User: Which surface of this Clp R domain-containing protein from Nocardiopsaceae does the 76-residue minibinder cover?

Target: MFERFNSDARQAVINASGESERAAHGVVDDVHLLLGLLTEAAGPAAKVLHDHGASLDDLRTRVHGLSVPAAAPPRRGVLRLPRRSDHRPFTRAAKRSLEGALRAAARRRDRSIGGCHVLVALLDTEDGGARRVLADAGVDVQALRTAAEGRLGTAR

Starting binder: FDEEEKEEAERFLERVAKNGHDPSNPTAQMALKYFKGNPDFRELFAEAYKNYKDGKMSSDDFQDNLPILLIIFDDD

Here is the predicted structure of the unmutated complex.
């Protein structure tokens, strides 16, 4: 396999953990990966998302409003430090999205796995929330997917 | 990937897990566990390692991809 997650895709994964922390969510879900793509404003997936009306601030508000398990209560007893987690588990939907991106690049024999591979995989993950969040924001998800898919071969 | 290349990748993981032990970052130990127990991970890691050795993937890219592979195949 010559397919590797490039810096764009890797940074999106890192950013997703930060977005989960920002939202005070206990897990990294596929919707946090979506935000992670947008946080890389110069990345090709962020450009496609932006061109289709997806803004980071709007999507953050929508994702932060989702019902997810709140972070465990910080206490019982003597509080001092808020609970901090350097590691948040990834949900099944998030893992399937990352695996989907990897397998799509392998089937296409693309040079690398980029942000657009992750974006297309997010839109194709049936048990995920990314498609619904985008649709609720007024994004034409099919048009977005077609545009992102058209850029897969340029992720060199 | 032939078995010789997979064995070479395994030996690399064994060396890194032994020499680069970091209790706060058990990435190499987890990778070795998955390499031995998960055929899909074994294939993907062996291919990534060969690309790294052949100069088709930088050391930084190889090291930075491993955590993502572990995320995909881990079931915390």

Expert: It covers the target's N-terminal loop, M1 to F5, and a patch including R10, F90, K95, L98 and L102. Every structure here, and every gain, loss or tie, is computed rather than measured.

User: What is the verdict on binder mutations P26→Y, D61→E, D64→E and P67→M? Both aspartates form salt bridges with target R10, D61 also with R4; neither proline has a steady contact.

Expert: Beneficial, as predicted, so this mutant becomes the baseline. The pose shifts, the glutamates keep those bridges, E64 reaches target I14 and M67 meets L79. Binder K56 gains a backbone hydrogen bond to target R4. Longer acids may fit better, though no mutation is isolated.

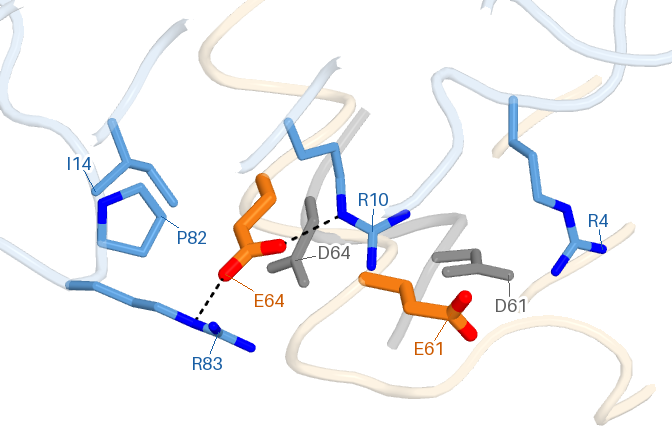
D64→E and D61→E near target R4, R10 and I14, with old side chains gray, new ones orange and target residues blue. Throughout, dashed lines are the polar contacts of just the one model drawn; a bond that most other predictions lack is treated as absent in the text.

User: Is the binder improved by L44→D, E47→D, M57→E and I72→M? In order, these touch target F2 and L102; M1 and F2; R4; and F5, L98 and E99.

Expert: It appears not; predicted binding worsens greatly. Despite new salt bridges, D44 loses target F2, D47 sits near the like-charged E3, and E61 loses R4. M72 adds L102. Charge beside a hydrophobic patch is plausibly costly.

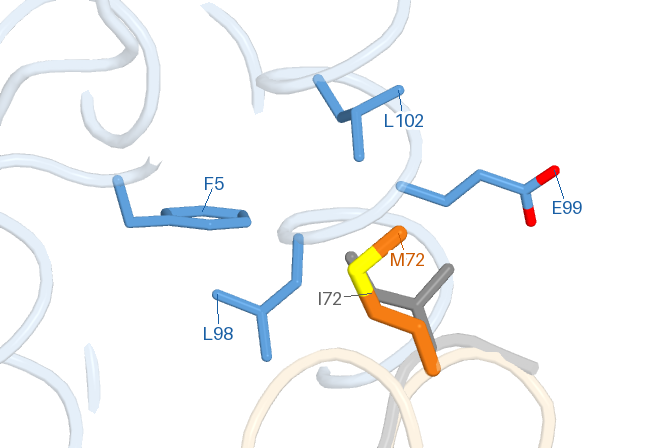
I72→M with target F5, L98, E99 and L102.

User: Are E61→P, Q63→M, N65→A and M67→W likely to reinforce the interaction? E61 bridges target R4 and R10, Q63 is free, N65 hydrogen-bonds to F5's backbone, and M67 touches L79.

Expert: No, it is likely badly undermined, with no reliable placement predicted. Proline removes the charge and may distort helix 4, while alanine's side chain cannot hydrogen-bond.

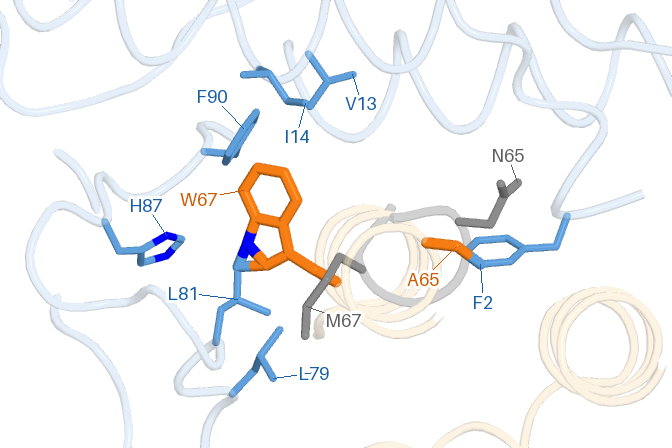
M67→W and N65→A near target F2, V13 and L79.

User: Is binding lost with E47→F, N51→A and L69→V? E47 hydrogen-bonds to the backbone of target M1 and F2, N51 grazes E3 and R4, and L69 grazes F5.

Expert: Yes, predicted binding declines sharply. F47 touches target F2 without those bonds, A51 and V69 lose contact, and the K56 and E61 links to R4 disappear. The target's N-terminus probably needs polar partners.

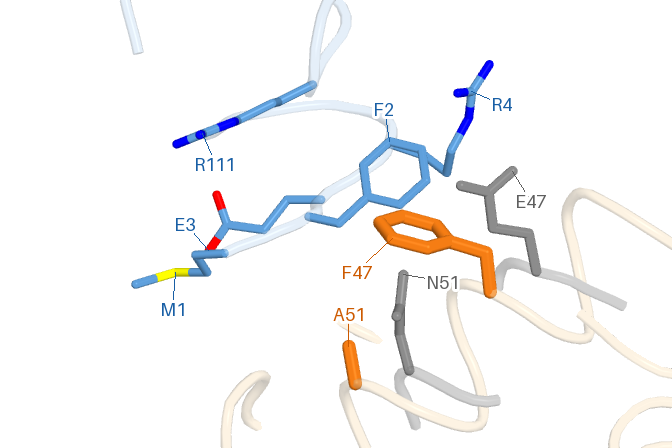
E47→F and N51→A beside target M1 through R4.

User: Does affinity rise or fall with D60→K and D76→N? D60 has no steady partner, and D76 only brushes target K95.

Expert: The mutant gains predicted affinity and becomes the baseline. N76 hydrogen-bonds to target K95, which may help, although K60, still without a partner, could contribute indirectly.

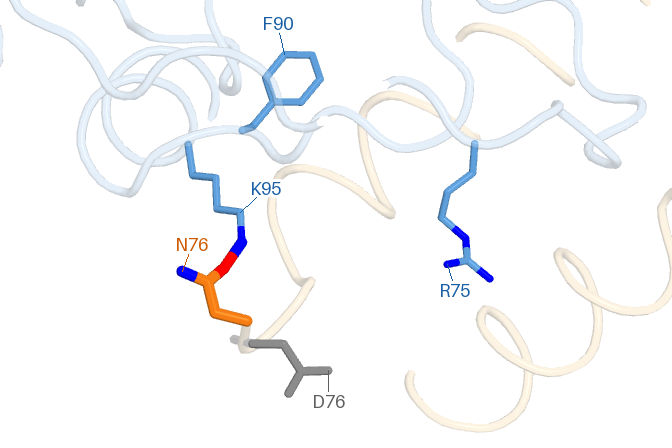
D76→N with target R75, F90 and K95.

User: Would N65→D, I68→R and I71→L tighten or loosen the grip? N65 holds target R4 and F5, I68 rests on F5, R10 and V13, and I71 on F90.

Expert: Loosen it drastically, in the prediction, and no dependable pose emerges. Arginine would bring positive charge into a largely hydrophobic spot beside target R10, and aspartate lacks asparagine's hydrogen-bond donor.

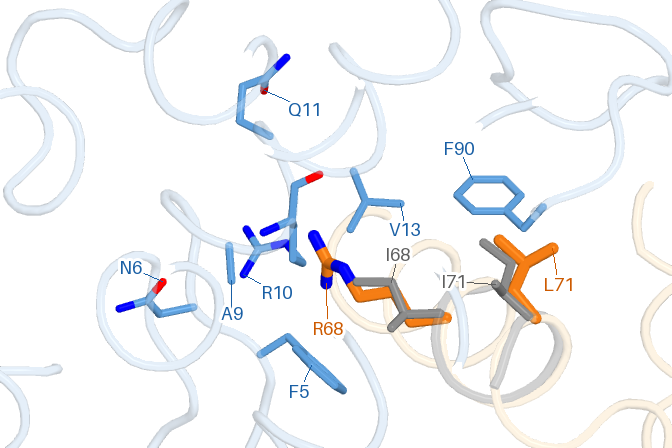
I68→R and I71→L overlaid on the baseline pose near target F5, R10, V13 and F90.

User: And the verdict on Q29→K, A48→L and L70→V? Only A48 reaches the target, skimming F2.

Expert: Predicted to be beneficial, making this the baseline. L48 settles against target F2, while K29 and V70 make no steady contact. Better burial of that ring may outweigh losing D40's bridge to R103 and E47's packing against F2.

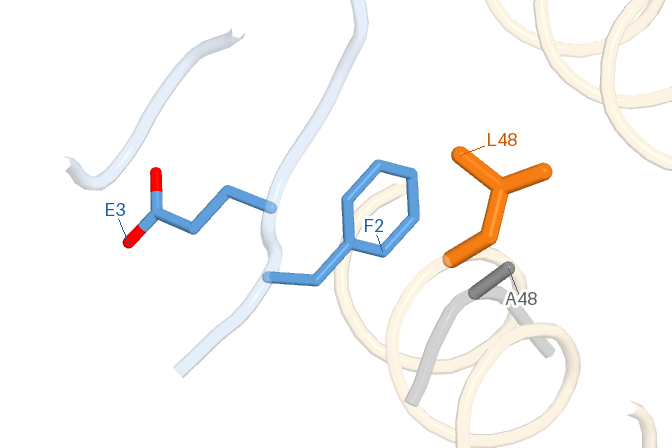
A48→L beside target F2 and E3.

User: Do I71→F and N76→I improve the binder? I71 leans on target F90, and N76 now lies against P74.

Expert: It appears not; modelled binding is much worse. F71 adds target V13 and H87, while I76 merely brushes P89 and K95. The contacts don't settle why; crowding or a lost polar end is possible.

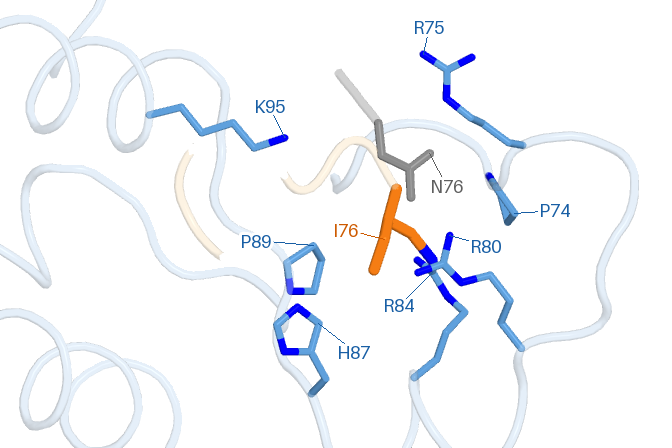
N76→I near target P74, P89 and K95.

User: Would K33→V, D40→E and R42→K reinforce the interaction? None of these positions has a steady target contact.

Expert: No, it is likely left as is, and the baseline stays. E40 bridges to target R103 and V33 grazes L79, but such peripheral contacts seem to add little.

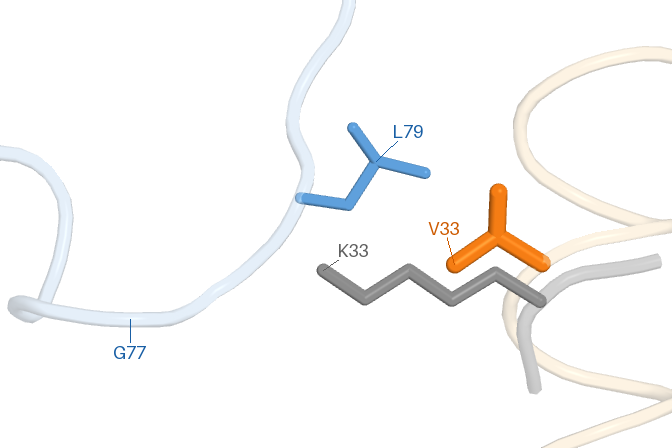
K33→V near target G77 and L79.

User: Is binding lost with L44→I, E61→D, N65→E and D74→N? L44 covers target F2 and L102, E61 pairs with R4 and R10, N65 with F5's backbone, and D74 with K95.

Expert: Yes, predicted binding falls steeply, leaving no trustworthy pose. These modest-looking swaps alter shape, reach and charge at four contacts at once, so the cause is unresolved.

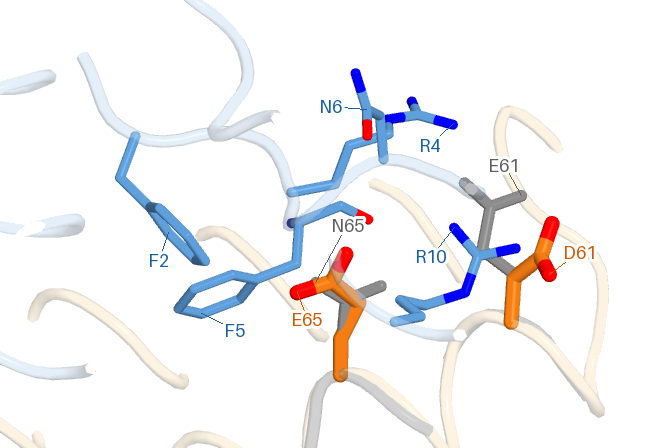
N65→E and E61→D overlaid on the baseline pose near target R4, F5 and R10.

User: Does a mutant with L44→A, N51→K and M57→A gain or lose affinity? L44 spans target F2 and L102, N51 hydrogen-bonds to E3's backbone, and M57 lies along R4.

Expert: It loses predicted affinity. A44 keeps only target F2, A57 lets go of R4, and E61's bridge to R10 breaks. K51 and K60 sit near R4 and R10 respectively, suggesting repulsion on top of thinner packing.

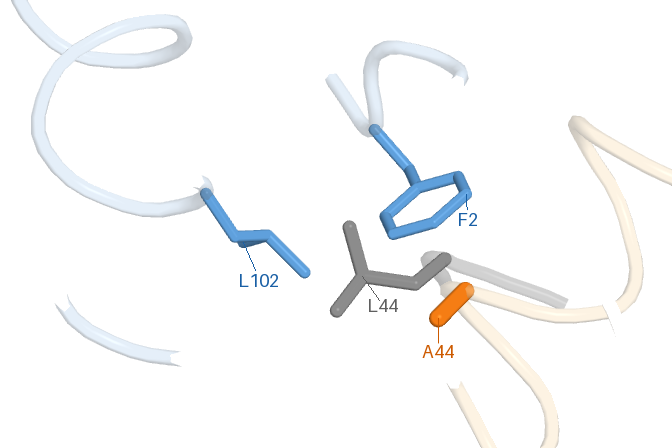
L44→A with target F2 and L102.

User: Would Y26→R, N65→D, M67→F and L69→E tighten or loosen the grip? Y26 meets target L81, N65 holds R4 and F5, M67 skims V13 and I14, and L69 touches F2.

Expert: Loosen it greatly, by prediction, with no convincing arrangement found. Two hydrophobic contacts receive charges and N65's amide is gone, any of which could be responsible.

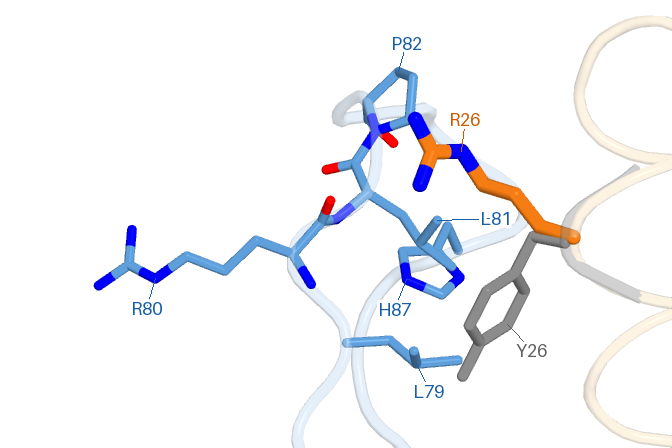
Y26→R overlaid on the baseline pose near target L79, R80 and L81.

User: What is the verdict on V16→A, M30→K and D40→E? Only M30 has a steady contact, with target L79.

Expert: Neutral in the prediction, so the baseline stands. K30 gives up target L79 and E40 again bridges to R103. Either both contacts are minor or they offset each other.

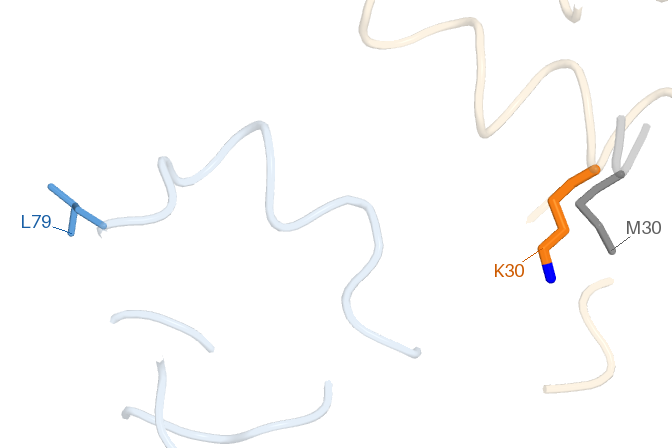
M30→K beside target L79.

User: Is the binder improved by P23→D and M67→G? P23 rests on target R84, and M67 lightly touches V13 and I14.

Expert: It appears not; predicted binding is essentially unchanged, and the baseline remains. D23 only grazes target R84 and H87, and G67 has no steady contact, suggesting neither position bears much load.

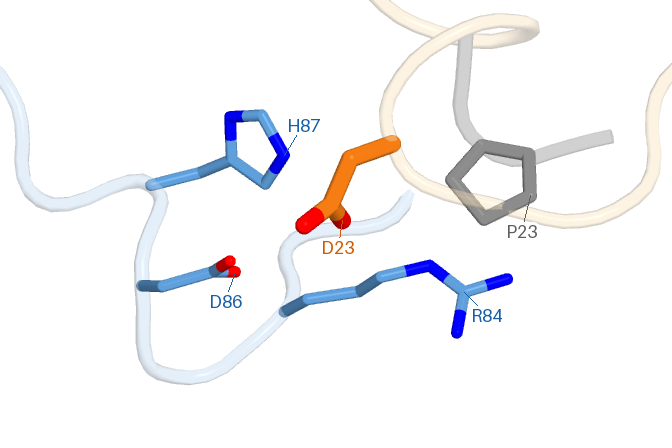
P23→D near target R84, D86 and H87.

User: Are L44→Y, L48→I, N65→K and D74→E likely to reinforce the interaction? Both leucines cover target F2, L44 also L102; N65 bonds to F5's backbone, and D74 bridges to K95.

Expert: No, it is likely severely undermined. The pose shifts, and K65 trades target F5 for a bridge to E3, close to positive R10. Y44 and I48 keep F2, but E74 loses its bridge, and N51, K56 and M57 release the target's N-terminal loop. N65 may help hold the pose in register.

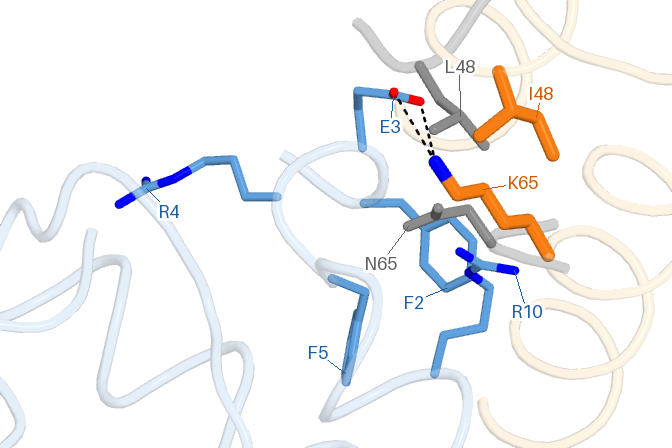
N65→K and L48→I near target F2, E3, F5 and R10.

User: Is binding lost with E47→W, M57→L, E64→L and D75→E? E47 now just brushes target M1 and F2, M57 touches R4, E64 bridges to R10, and D75 is free.

Expert: Yes, predicted binding drops heavily, and the placement is uncertain. Leucine cannot pair with target R10's charge, and tryptophan may crowd the N-terminus.

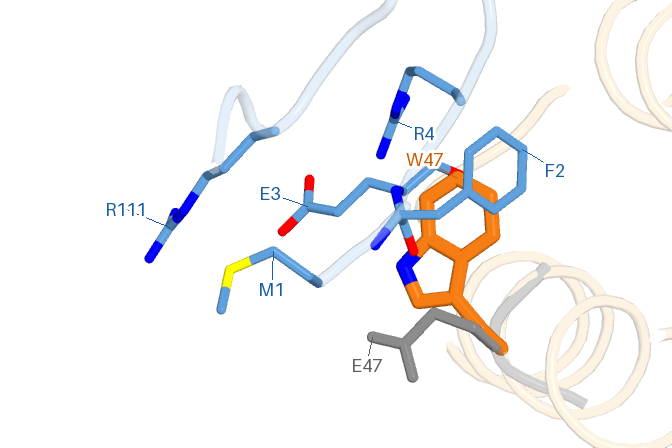
E47→W overlaid on the baseline pose near target M1, F2 and E3.

User: Which design comes out best, and what does this target want?

Expert: The best carries P26→Y, Q29→K, A48→L, D60→K, D61→E, D64→E, P67→M, L70→V and D76→N, and is predicted to bind far better than the start.

Final binder: FDEEEKEEAERFLERVAKNGHDPSNYTAKMALKYFKGNPDFRELFAELYKNYKDGKMSSKEFQENLMILVIIFDDN

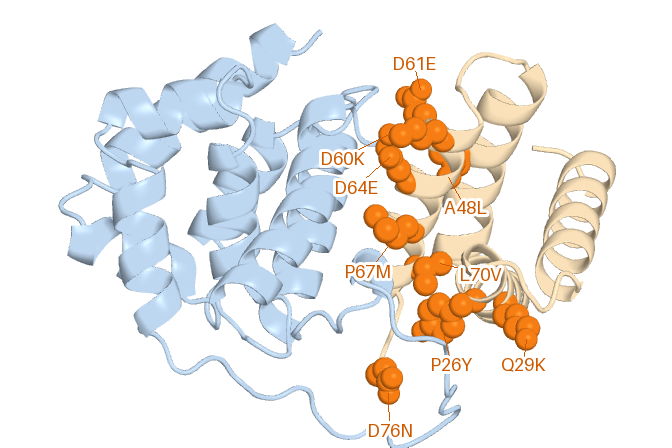
The final complex, with the target pale blue, the binder pale orange and side chains that differ from the start as orange spheres.

The predictions favor leucines at binder positions 44, 48 and 69 around target F2, and isoleucines at 68, 71 and 72 against F5, V13, F90 and L98. They favor glutamates at 61 and 64 facing the target's R4 and R10, M57 alongside R4, and D74 paired with K95, with asparagine at 76. Binder N51 and N65 supply hydrogen bonds to the backbone of the target's N-terminal loop.

Every mutant replacing L44, E47 or N65 fares worse in the predictions, though always alongside other mutations. Binder positions 23, 30, 40 and 67 look more tolerant. The predictions argue against charges on the hydrophobic patch, lysines close to the target's arginines, and trading backbone hydrogen bonds for bulk or extra salt bridges.